# Shaping a minibinder against an HNH nuclease domain protein

The starting design was a 78-residue helical minibinder aimed at an HNH nuclease domain-containing protein from Alphaproteobacteria. Every structure and binding effect described here was computed, and none was measured.

Target sequence: MERTETHKITITLKFELLLCGNICCSICGQPILKKQKMSIDHYIPKMHGGTDFRDNLFPAHQICNSIKGELMPDEFNARKAEMFQHALDTWRLKKSEKEIVANALAHMNEK

Starting binder sequence: SSEEERKELNKALEFFIKLALGVEGGSEESREYLEEFEQLSLKEVKEVIARVSQDPEVRRRLKSVEKKYPFLFYPGYQ

The two are predicted to dock like this:
């Protein structure tokens, strides 16, 4: 299975980002704090032909990336608040994940 | 040997992760990062460190890693 090369690209980027520090989540716009789990977001999901080039790879809270799932960016952006609220209301979130989602929703409502 | 090199690299990675996450070794997050980063070769780790170390703030943050594991920062150790 050639997921090994894709996996290694995202691991390398995570390592680079952790070395640099001061990382903001590309999905919710909030800082990724030291105790919060970081993942790599594929802006265009791989399922929809998204690549592993750096212009398609961004840091995100793992929970934010999970909420986005496999949606294309235009649909996700249009439904972001709804999807975050749905996750807050129905998902089995850890305390730390609830804090991330609630904070993201508060920031979205400021617009 | 290659095995000794990997062991020392993994020690350096664990030390770095503790530094990055605020000294709480053994946490779930630390272990998960270590499991991922152990998949990187020495060459790959050195290339990333060399690239990010061009930023003086990053290099300063990594001073304790450099002191303890200098092999990550230089082609040869003197």
């Amino acid at each position: 299975m050639e997921r090994t090369e894709t996996h290694k690209i995202t691991i390398t980027l995570k390592f680079e980002l952790l070395l640099c520090g001061n990382i903001c989540c590309s999905i919710c716009g909030q800082p990724i704090l030291k105790k919060q789990k970081m993942s790599i977001d594929h802006y265009i999901p791989k399922m929809h032909g998204g690549t592993d080039f750096r212009d398609n790879l961004f840091p995100a809270h793992q929970i934010c990336n999970s909420i986005k799932g496999e949606l294309m960016p235009d649909e996700f952006n249009a439904r972001k608040a709804e999807m975050f609220q749905h996750a807050l209301d129905t998902w089995r979130l850890k305390k730390s994940e609830k804090e991330i989602v609630a904070n993201a929703l508060a920031h979205m409502n400021e617009k | 040997s290659s095995e000794e090199e990997r062991k020392e690299l993994n020690k350096a990675l664990e030390f770095f992760i503790k530094l990055a996450l605020g000294v709480e070794g053994g946490s779930e997050e630390s272990r998960e990062y270590l499991e991922e980063f152990e998949q990187l070769s020495l060459k790959e780790v050195k290339e990333v460190i060399a690239r990010v170390s061009q930023d003086p703030e990053v290099r300063r943050r990594l001073k304790s890693v450099e002191k303890k594991y200098p092999f990550l920062f230089y082609p040869g150790y003197q």

The binder sat mainly against a helix near the target's N-terminus, covering its hydrophobic Ile11, Phe15, Leu18 and Leu19. The binder's Leu13 and Phe16 reached this patch from helix 1, Tyr33 and Phe37 from helix 2, Leu40 from a loop, and Val45, Val48 and Val52 from helix 3. Around the edge, binder Glu32, Glu36, Glu44 and Arg51 formed salt bridges with target Lys37, Lys14, Lys8 and Glu16, respectively. All replacements below were made in the binder.

## Trial 1

With p.Glu32Leu + p.Arg51Glu + p.Arg61Leu applied, binding was expected to weaken. Leu32 could not keep the salt bridge to target Lys37, and Glu51 gave up the one to target Glu16, resting on the target's Thr12 instead. Leu61 lay against target Leu19 but lacked arginine's hydrogen bonds to the backbone of target Leu19 and Cys20. The binder shifted, and its new contacts apparently did not repay these polar losses. The starting design remained the running best.

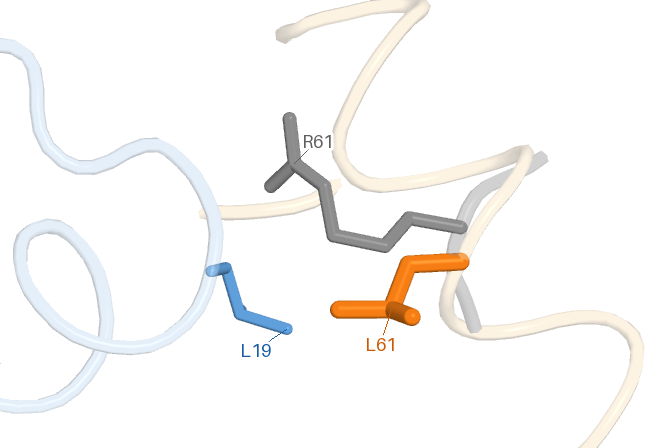
p.Arg61Leu near target Leu19, with the old binder laid onto the new pose, the old side chain gray, the new one orange and target residues blue. Each close-up shows one of several predicted models, with close polar atoms joined by dashes; some don't hold up in repeat predictions, and the text doesn't count them.

## Trial 2

The p.Leu13Gly + p.Phe37Arg variant was predicted to bind far less strongly than the running best. No reliable bound arrangement emerged. Binder Leu13 had touched target Phe15, while Phe37 had spanned the target's Ile11, Lys14, Phe15 and Leu18. Glycine removes a side chain, and arginine would bring positive charge into a greasy patch beside a lysine, so either could have been responsible.

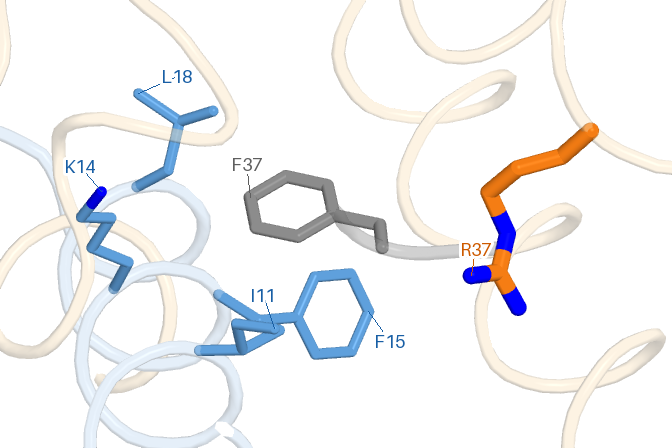
p.Phe37Arg with target Ile11, Lys14, Phe15 and Leu18, the variant laid onto the earlier design's pose.

## Trial 3

The computed outcome for p.Val23Glu + p.Glu29Asp + p.Ser30Gly was a gain over the running best. Binder Glu29 had only grazed target Lys35, whereas the shorter Asp29 settled against target Lys37. Positions 23 and 30 made no lasting target contact before or after. Nearby, binder Tyr33 gained contact with target Lys37 and a hydrogen bond to the backbone of target Met38, and binder Glu24 met target Lys35. A better fit to this lysine-rich loop may explain the gain. All three replacements were carried forward.

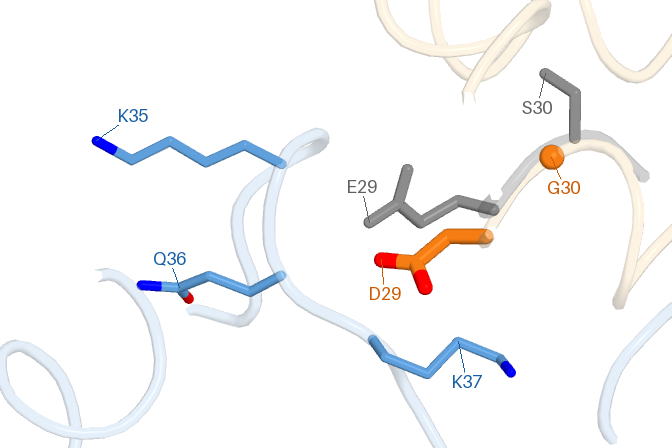
p.Glu29Asp and p.Ser30Gly with target Lys35, Gln36 and Lys37.

## Trial 4

Once p.Leu13Val + p.Phe16Arg was made, the modelled interaction was severely undermined. The shorter Val13 scarcely reached target Phe15. Arg16 kept contact with target Leu19 and hydrogen-bonded to its backbone, but abandoned the target's Phe15 and Leu18. Together, the replacements probably left the hydrophobic patch poorly covered.

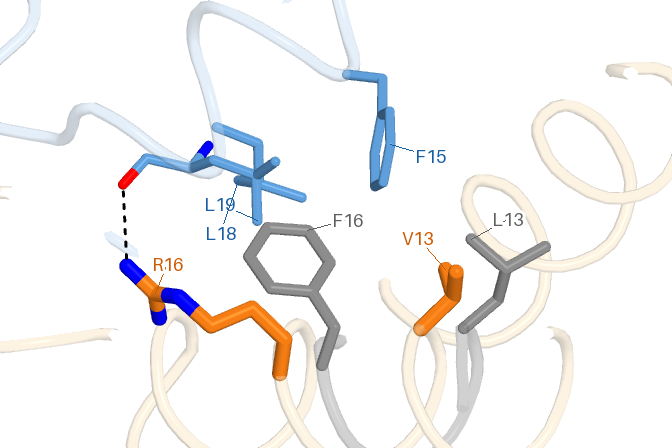
p.Phe16Arg and p.Leu13Val with target Phe15, Leu18 and Leu19.

## Trial 5

On this prediction, p.Ala20Pro + p.Glu36Asp made binding weaker. Asp36 preserved both the salt bridge to target Lys14 and the contact with target Ile11. Pro20 leaned on target Leu18, which alanine had only brushed, but binder Phe16 and Tyr33 lost their hold on that leucine. Proline lacks the backbone hydrogen that a helix uses for bonding, so it may have disturbed the local fit.

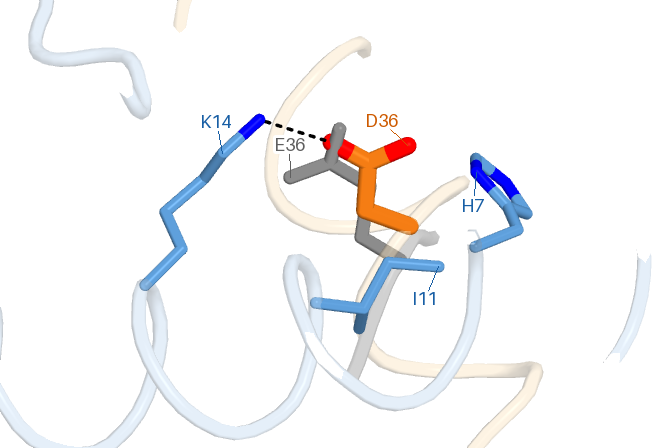
p.Glu36Asp with target His7, Ile11 and Lys14.

## Trial 6

Checked in silico, p.Tyr33Glu + p.Glu44Gln looked like a downgrade. Binder Tyr33 had lain against target Lys14, Leu18 and Lys37 while hydrogen-bonding to the backbone of target Met38. Glu33 exchanged all this for a salt bridge to target Lys37. Neutral Gln44 lost the bridge to target Lys8. The new charge pair seemed a poor return for both losses.

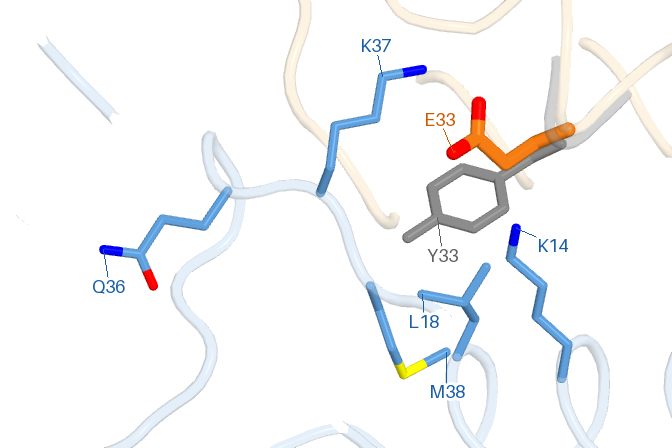
p.Tyr33Glu with target Lys14, Leu18, Gln36, Lys37 and Met38.

## Trial 7

With p.Glu36Trp + p.Ile49Leu + p.Arg51Tyr applied, binding was expected to weaken sharply. The variant could not be placed on the target with confidence. Aromatic residues at positions 36 and 51 could not maintain the salt bridges to target Lys14 and Glu16, and their bulk may have crowded the interface. Binder Ile49 had been only a marginal neighbor of target Leu19.

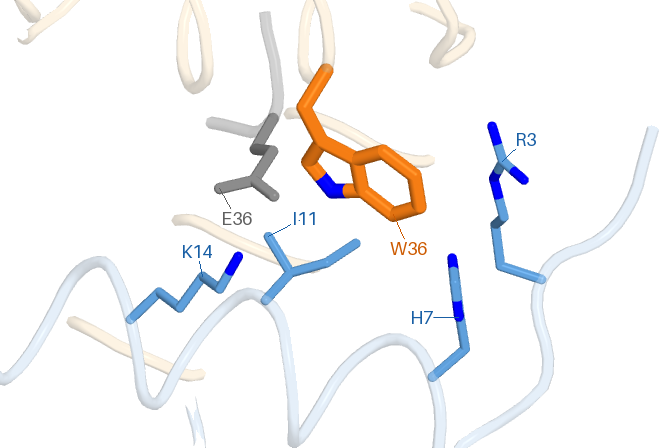
p.Glu36Trp with target Arg3, His7, Ile11 and Lys14.

## Trial 8

The p.Phe16Met + p.Asp29Glu + p.Gly30Ser variant was predicted to bind about as strongly as the running best. Met16 retained target Phe15 but let go of the target's Leu18 and Leu19. Positions 29 and 30 returned to their starting residues, and binder Glu29 and Tyr33 no longer rested on target Lys37. Binder Glu36 gained packing against target Lys14, but the contacts did not fully explain the even result. It suggested that position 16 did not require an aromatic ring. The running best was retained.

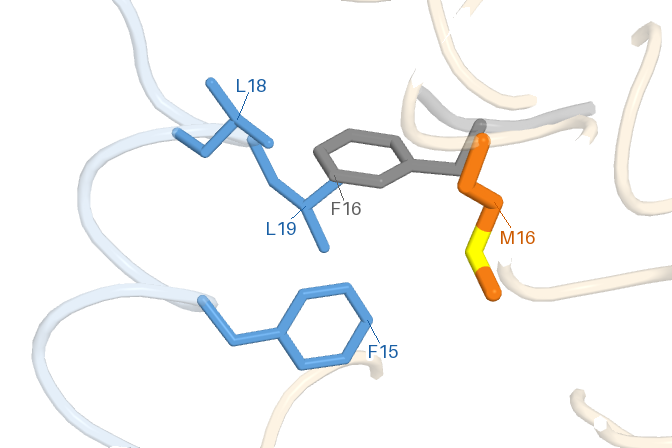
p.Phe16Met with target Phe15, Leu18 and Leu19.

## Trial 9

The computed outcome for p.Leu13Asp + p.Val48Leu + p.Arg61Gln was a large loss, with no dependable docked structure. Aspartate would put a charge where binder Leu13 had met target Phe15. Leu48 added bulk where valine had fitted against target Phe15 and Glu16, and Gln61 may have been too short to reach the backbone of target Cys20. Their separate effects could not be distinguished.

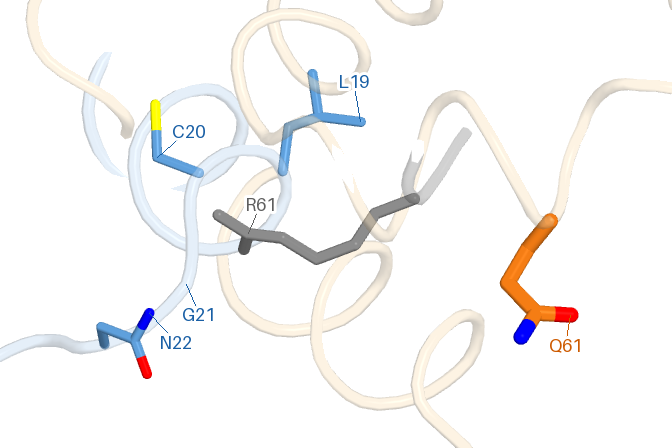
p.Arg61Gln with target Leu19, Cys20, Gly21 and Asn22, the variant laid onto the earlier design's pose.

## Trial 10

Once p.Phe37Leu + p.Val48Arg was made, the predicted interaction was badly undermined, and its geometry became uncertain. Both original residues had touched target Phe15. Leucine offers less surface than phenylalanine, while arginine, although it might pair with target Glu16, was probably too long and polar for valine's place.

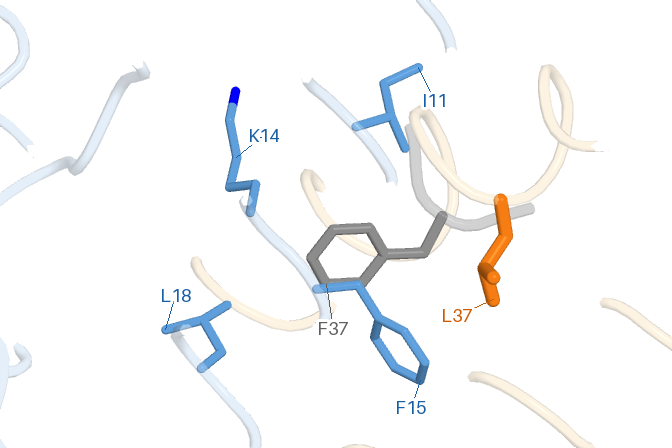
p.Phe37Leu with target Ile11, Lys14, Phe15 and Leu18, the variant laid onto the earlier design's pose.

## Trial 11

On this prediction, p.Ala20Gly + p.Gln39Glu + p.Arg60Lys made binding weaker. Glu39 kept glutamine's contacts with target Lys8 and Ile11 and added a hydrogen bond to target His7. Position 60 stayed out of steady contact. Gly20 remained at the fringe of the interface, but binder Phe16 and Tyr33 slipped off target Leu18, as in trial 5. Glycine's flexibility may have loosened helix 1.

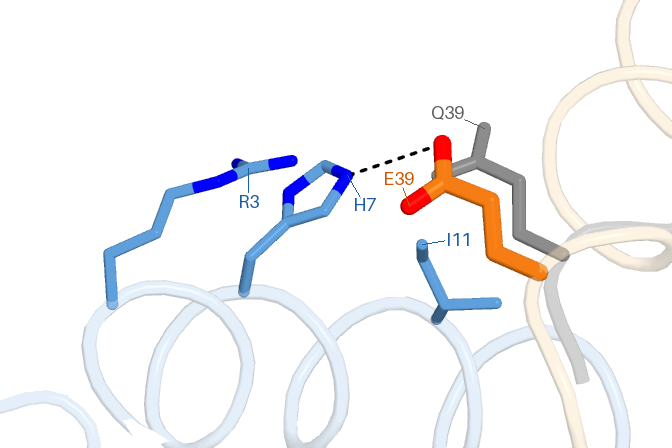
p.Gln39Glu with target Arg3, His7 and Ile11.

## Trial 12

Checked in silico, p.Glu32Asp + p.Glu36Pro looked like a major downgrade. No trustworthy complex was obtained. Asp32 kept the charge that had paired with target Lys37, though with less reach. Pro36 removed the partner of target Lys14 and could have kinked helix 2, which also carried the binder's Tyr33 and Phe37.

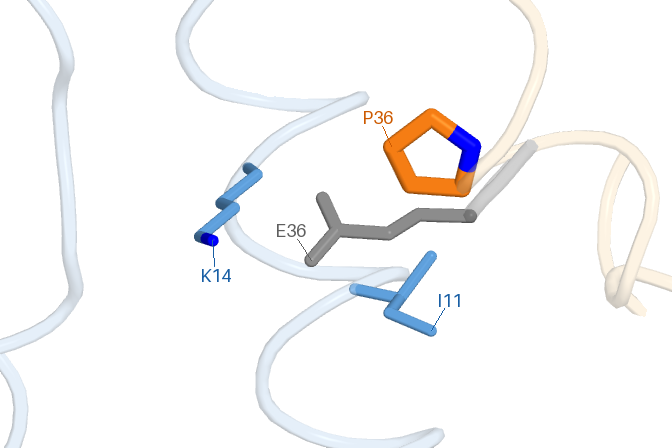
p.Glu36Pro with target Ile11 and Lys14.

## Trial 13

With p.Phe37Leu + p.Leu40Ile + p.Glu44Asn applied, binding was expected to weaken greatly. Leu37 held only target Phe15, losing the target's Ile11, Lys14 and Leu18. Ile40 traded target Ile11 for Thr12, Asn44 lost the bridge to target Lys8, and the whole binder shifted. Alongside trials 2 and 10, this suggested that position 37 needed a broad ring, although it was never changed alone.

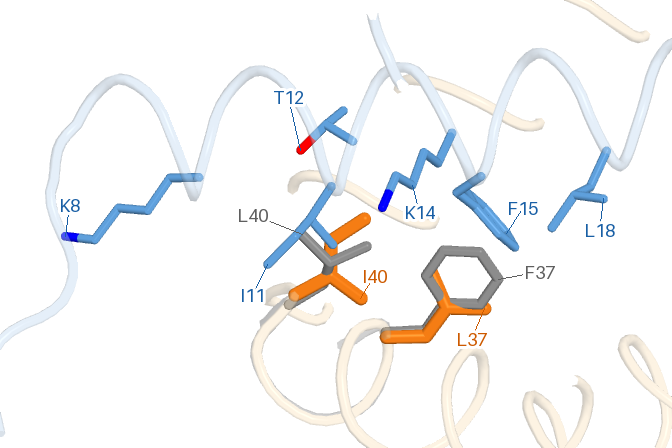
p.Phe37Leu and p.Leu40Ile with target Lys8, Ile11, Thr12, Lys14, Phe15 and Leu18.

## Trial 14

The p.Tyr33Asn + p.Gln39Tyr + p.Glu44Gln variant was predicted to bind far less strongly than the running best. Asn33 kept none of tyrosine's contacts. Tyr39 left target Lys8 and Ile11 and merely skimmed the target's Met1 and Arg3, while Gln44 again lost its salt bridge. Binder Glu32 switched from target Lys37 to Lys14. The binder thus seemed to loosen at both the loop and the start of the target's helix.

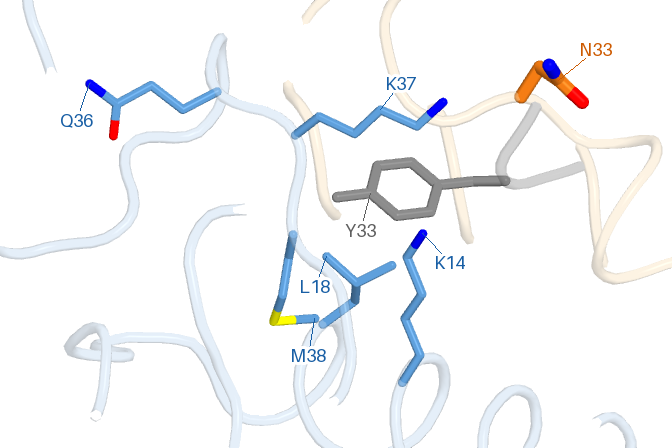
p.Tyr33Asn with target Lys14, Leu18, Gln36, Lys37 and Met38.

## Trial 15

The computed outcome for p.Phe16Val + p.Leu21Ser was a gain over the running best. Val16 still covered target Phe15 and Leu19 but released target Leu18. Ser21 took up contact with that leucine and formed a backbone-to-backbone hydrogen bond with target Lys35, whereas binder Leu21 had only grazed target Lys34. The backbone of binder Leu19 also hydrogen-bonded to target Lys34. The smaller side chains may have let helix 1 sit closer to the loop, though neither was tested alone. Both were carried forward.

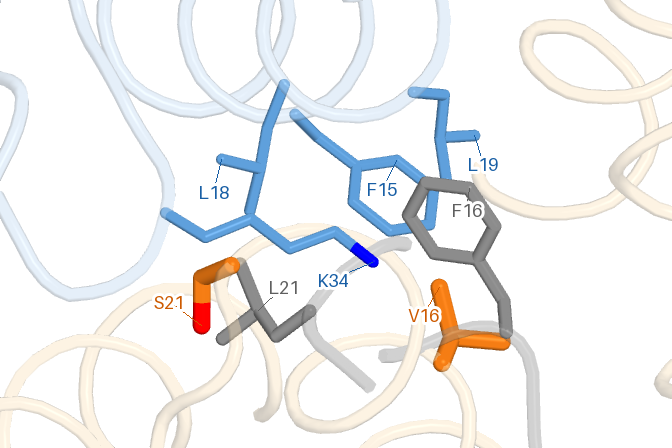
p.Phe16Val and p.Leu21Ser with target Phe15, Leu18, Leu19 and Lys34.

## Trial 16

Once p.Ala20Pro + p.Tyr33Ala + p.Glu44Leu was made, the modelled interaction was severely undermined, leaving no convincing placement. Pro20 risked distorting the helix where alanine now touched target Leu18. Ala33 removed the ring linking the target's helix and loop, and Leu44 could not balance the charge of target Lys8.

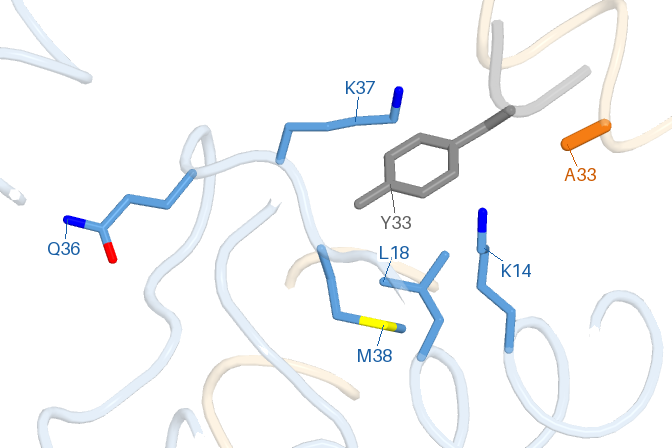
p.Tyr33Ala with target Lys14, Leu18, Gln36, Lys37 and Met38, the variant laid onto the earlier design's pose.

## What the target wanted from a binder

The best design came from trial 15 and carried p.Phe16Val + p.Leu21Ser + p.Val23Glu + p.Glu29Asp + p.Ser30Gly. It was predicted, with a confidently modelled interface, to bind far better than the start.

Final binder sequence: SSEEERKELNKALEFVIKLASGEEGGSEDGREYLEEFEQLSLKEVKEVIARVSQDPEVRRRLKSVEKKYPFLFYPGYQ

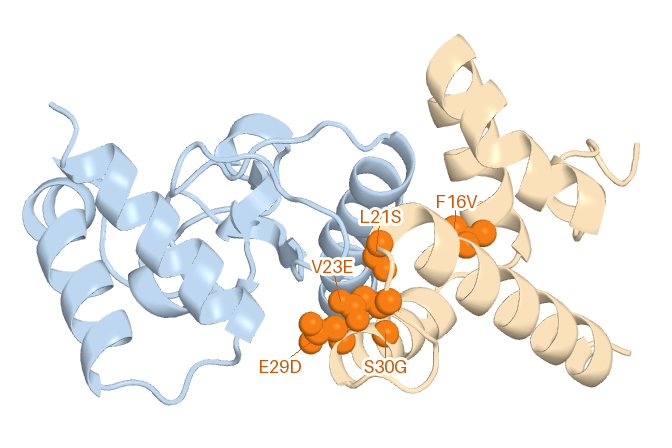
The whole final complex, with the target pale blue, the binder pale orange and side chains that differ from the start as orange spheres.

Because replacements always came in groups, lessons about single positions remained inferences. The predictions favored hydrophobic cover for target Ile11, Phe15, Leu18 and Leu19, supplied by the binder's Phe37, Leu13, Leu40 and helix 3 valines. Binder position 16 accepted valine or methionine. Tyr33 suited the junction of the target's helix and loop, offering both a ring and a hydrogen bond, while small Ala20 and Ser21 fitted beside target Leu18.

At the rim, the predictions favored complementary charges: binder Glu32, Glu36 and Glu44 opposite target Lys37, Lys14 and Lys8, binder Glu28 and Asp29 opposite target Lys94, and binder Arg51 opposite target Glu16. Binder Gln39 and Arg61 added hydrogen bonds at either end of the target's helix. The predictions argued against putting charges into the hydrophobic patch, shrinking binder residues 13, 33 or 37, removing rim salt bridges, and placing proline at binder positions 20 or 36 or glycine at 13 or 20.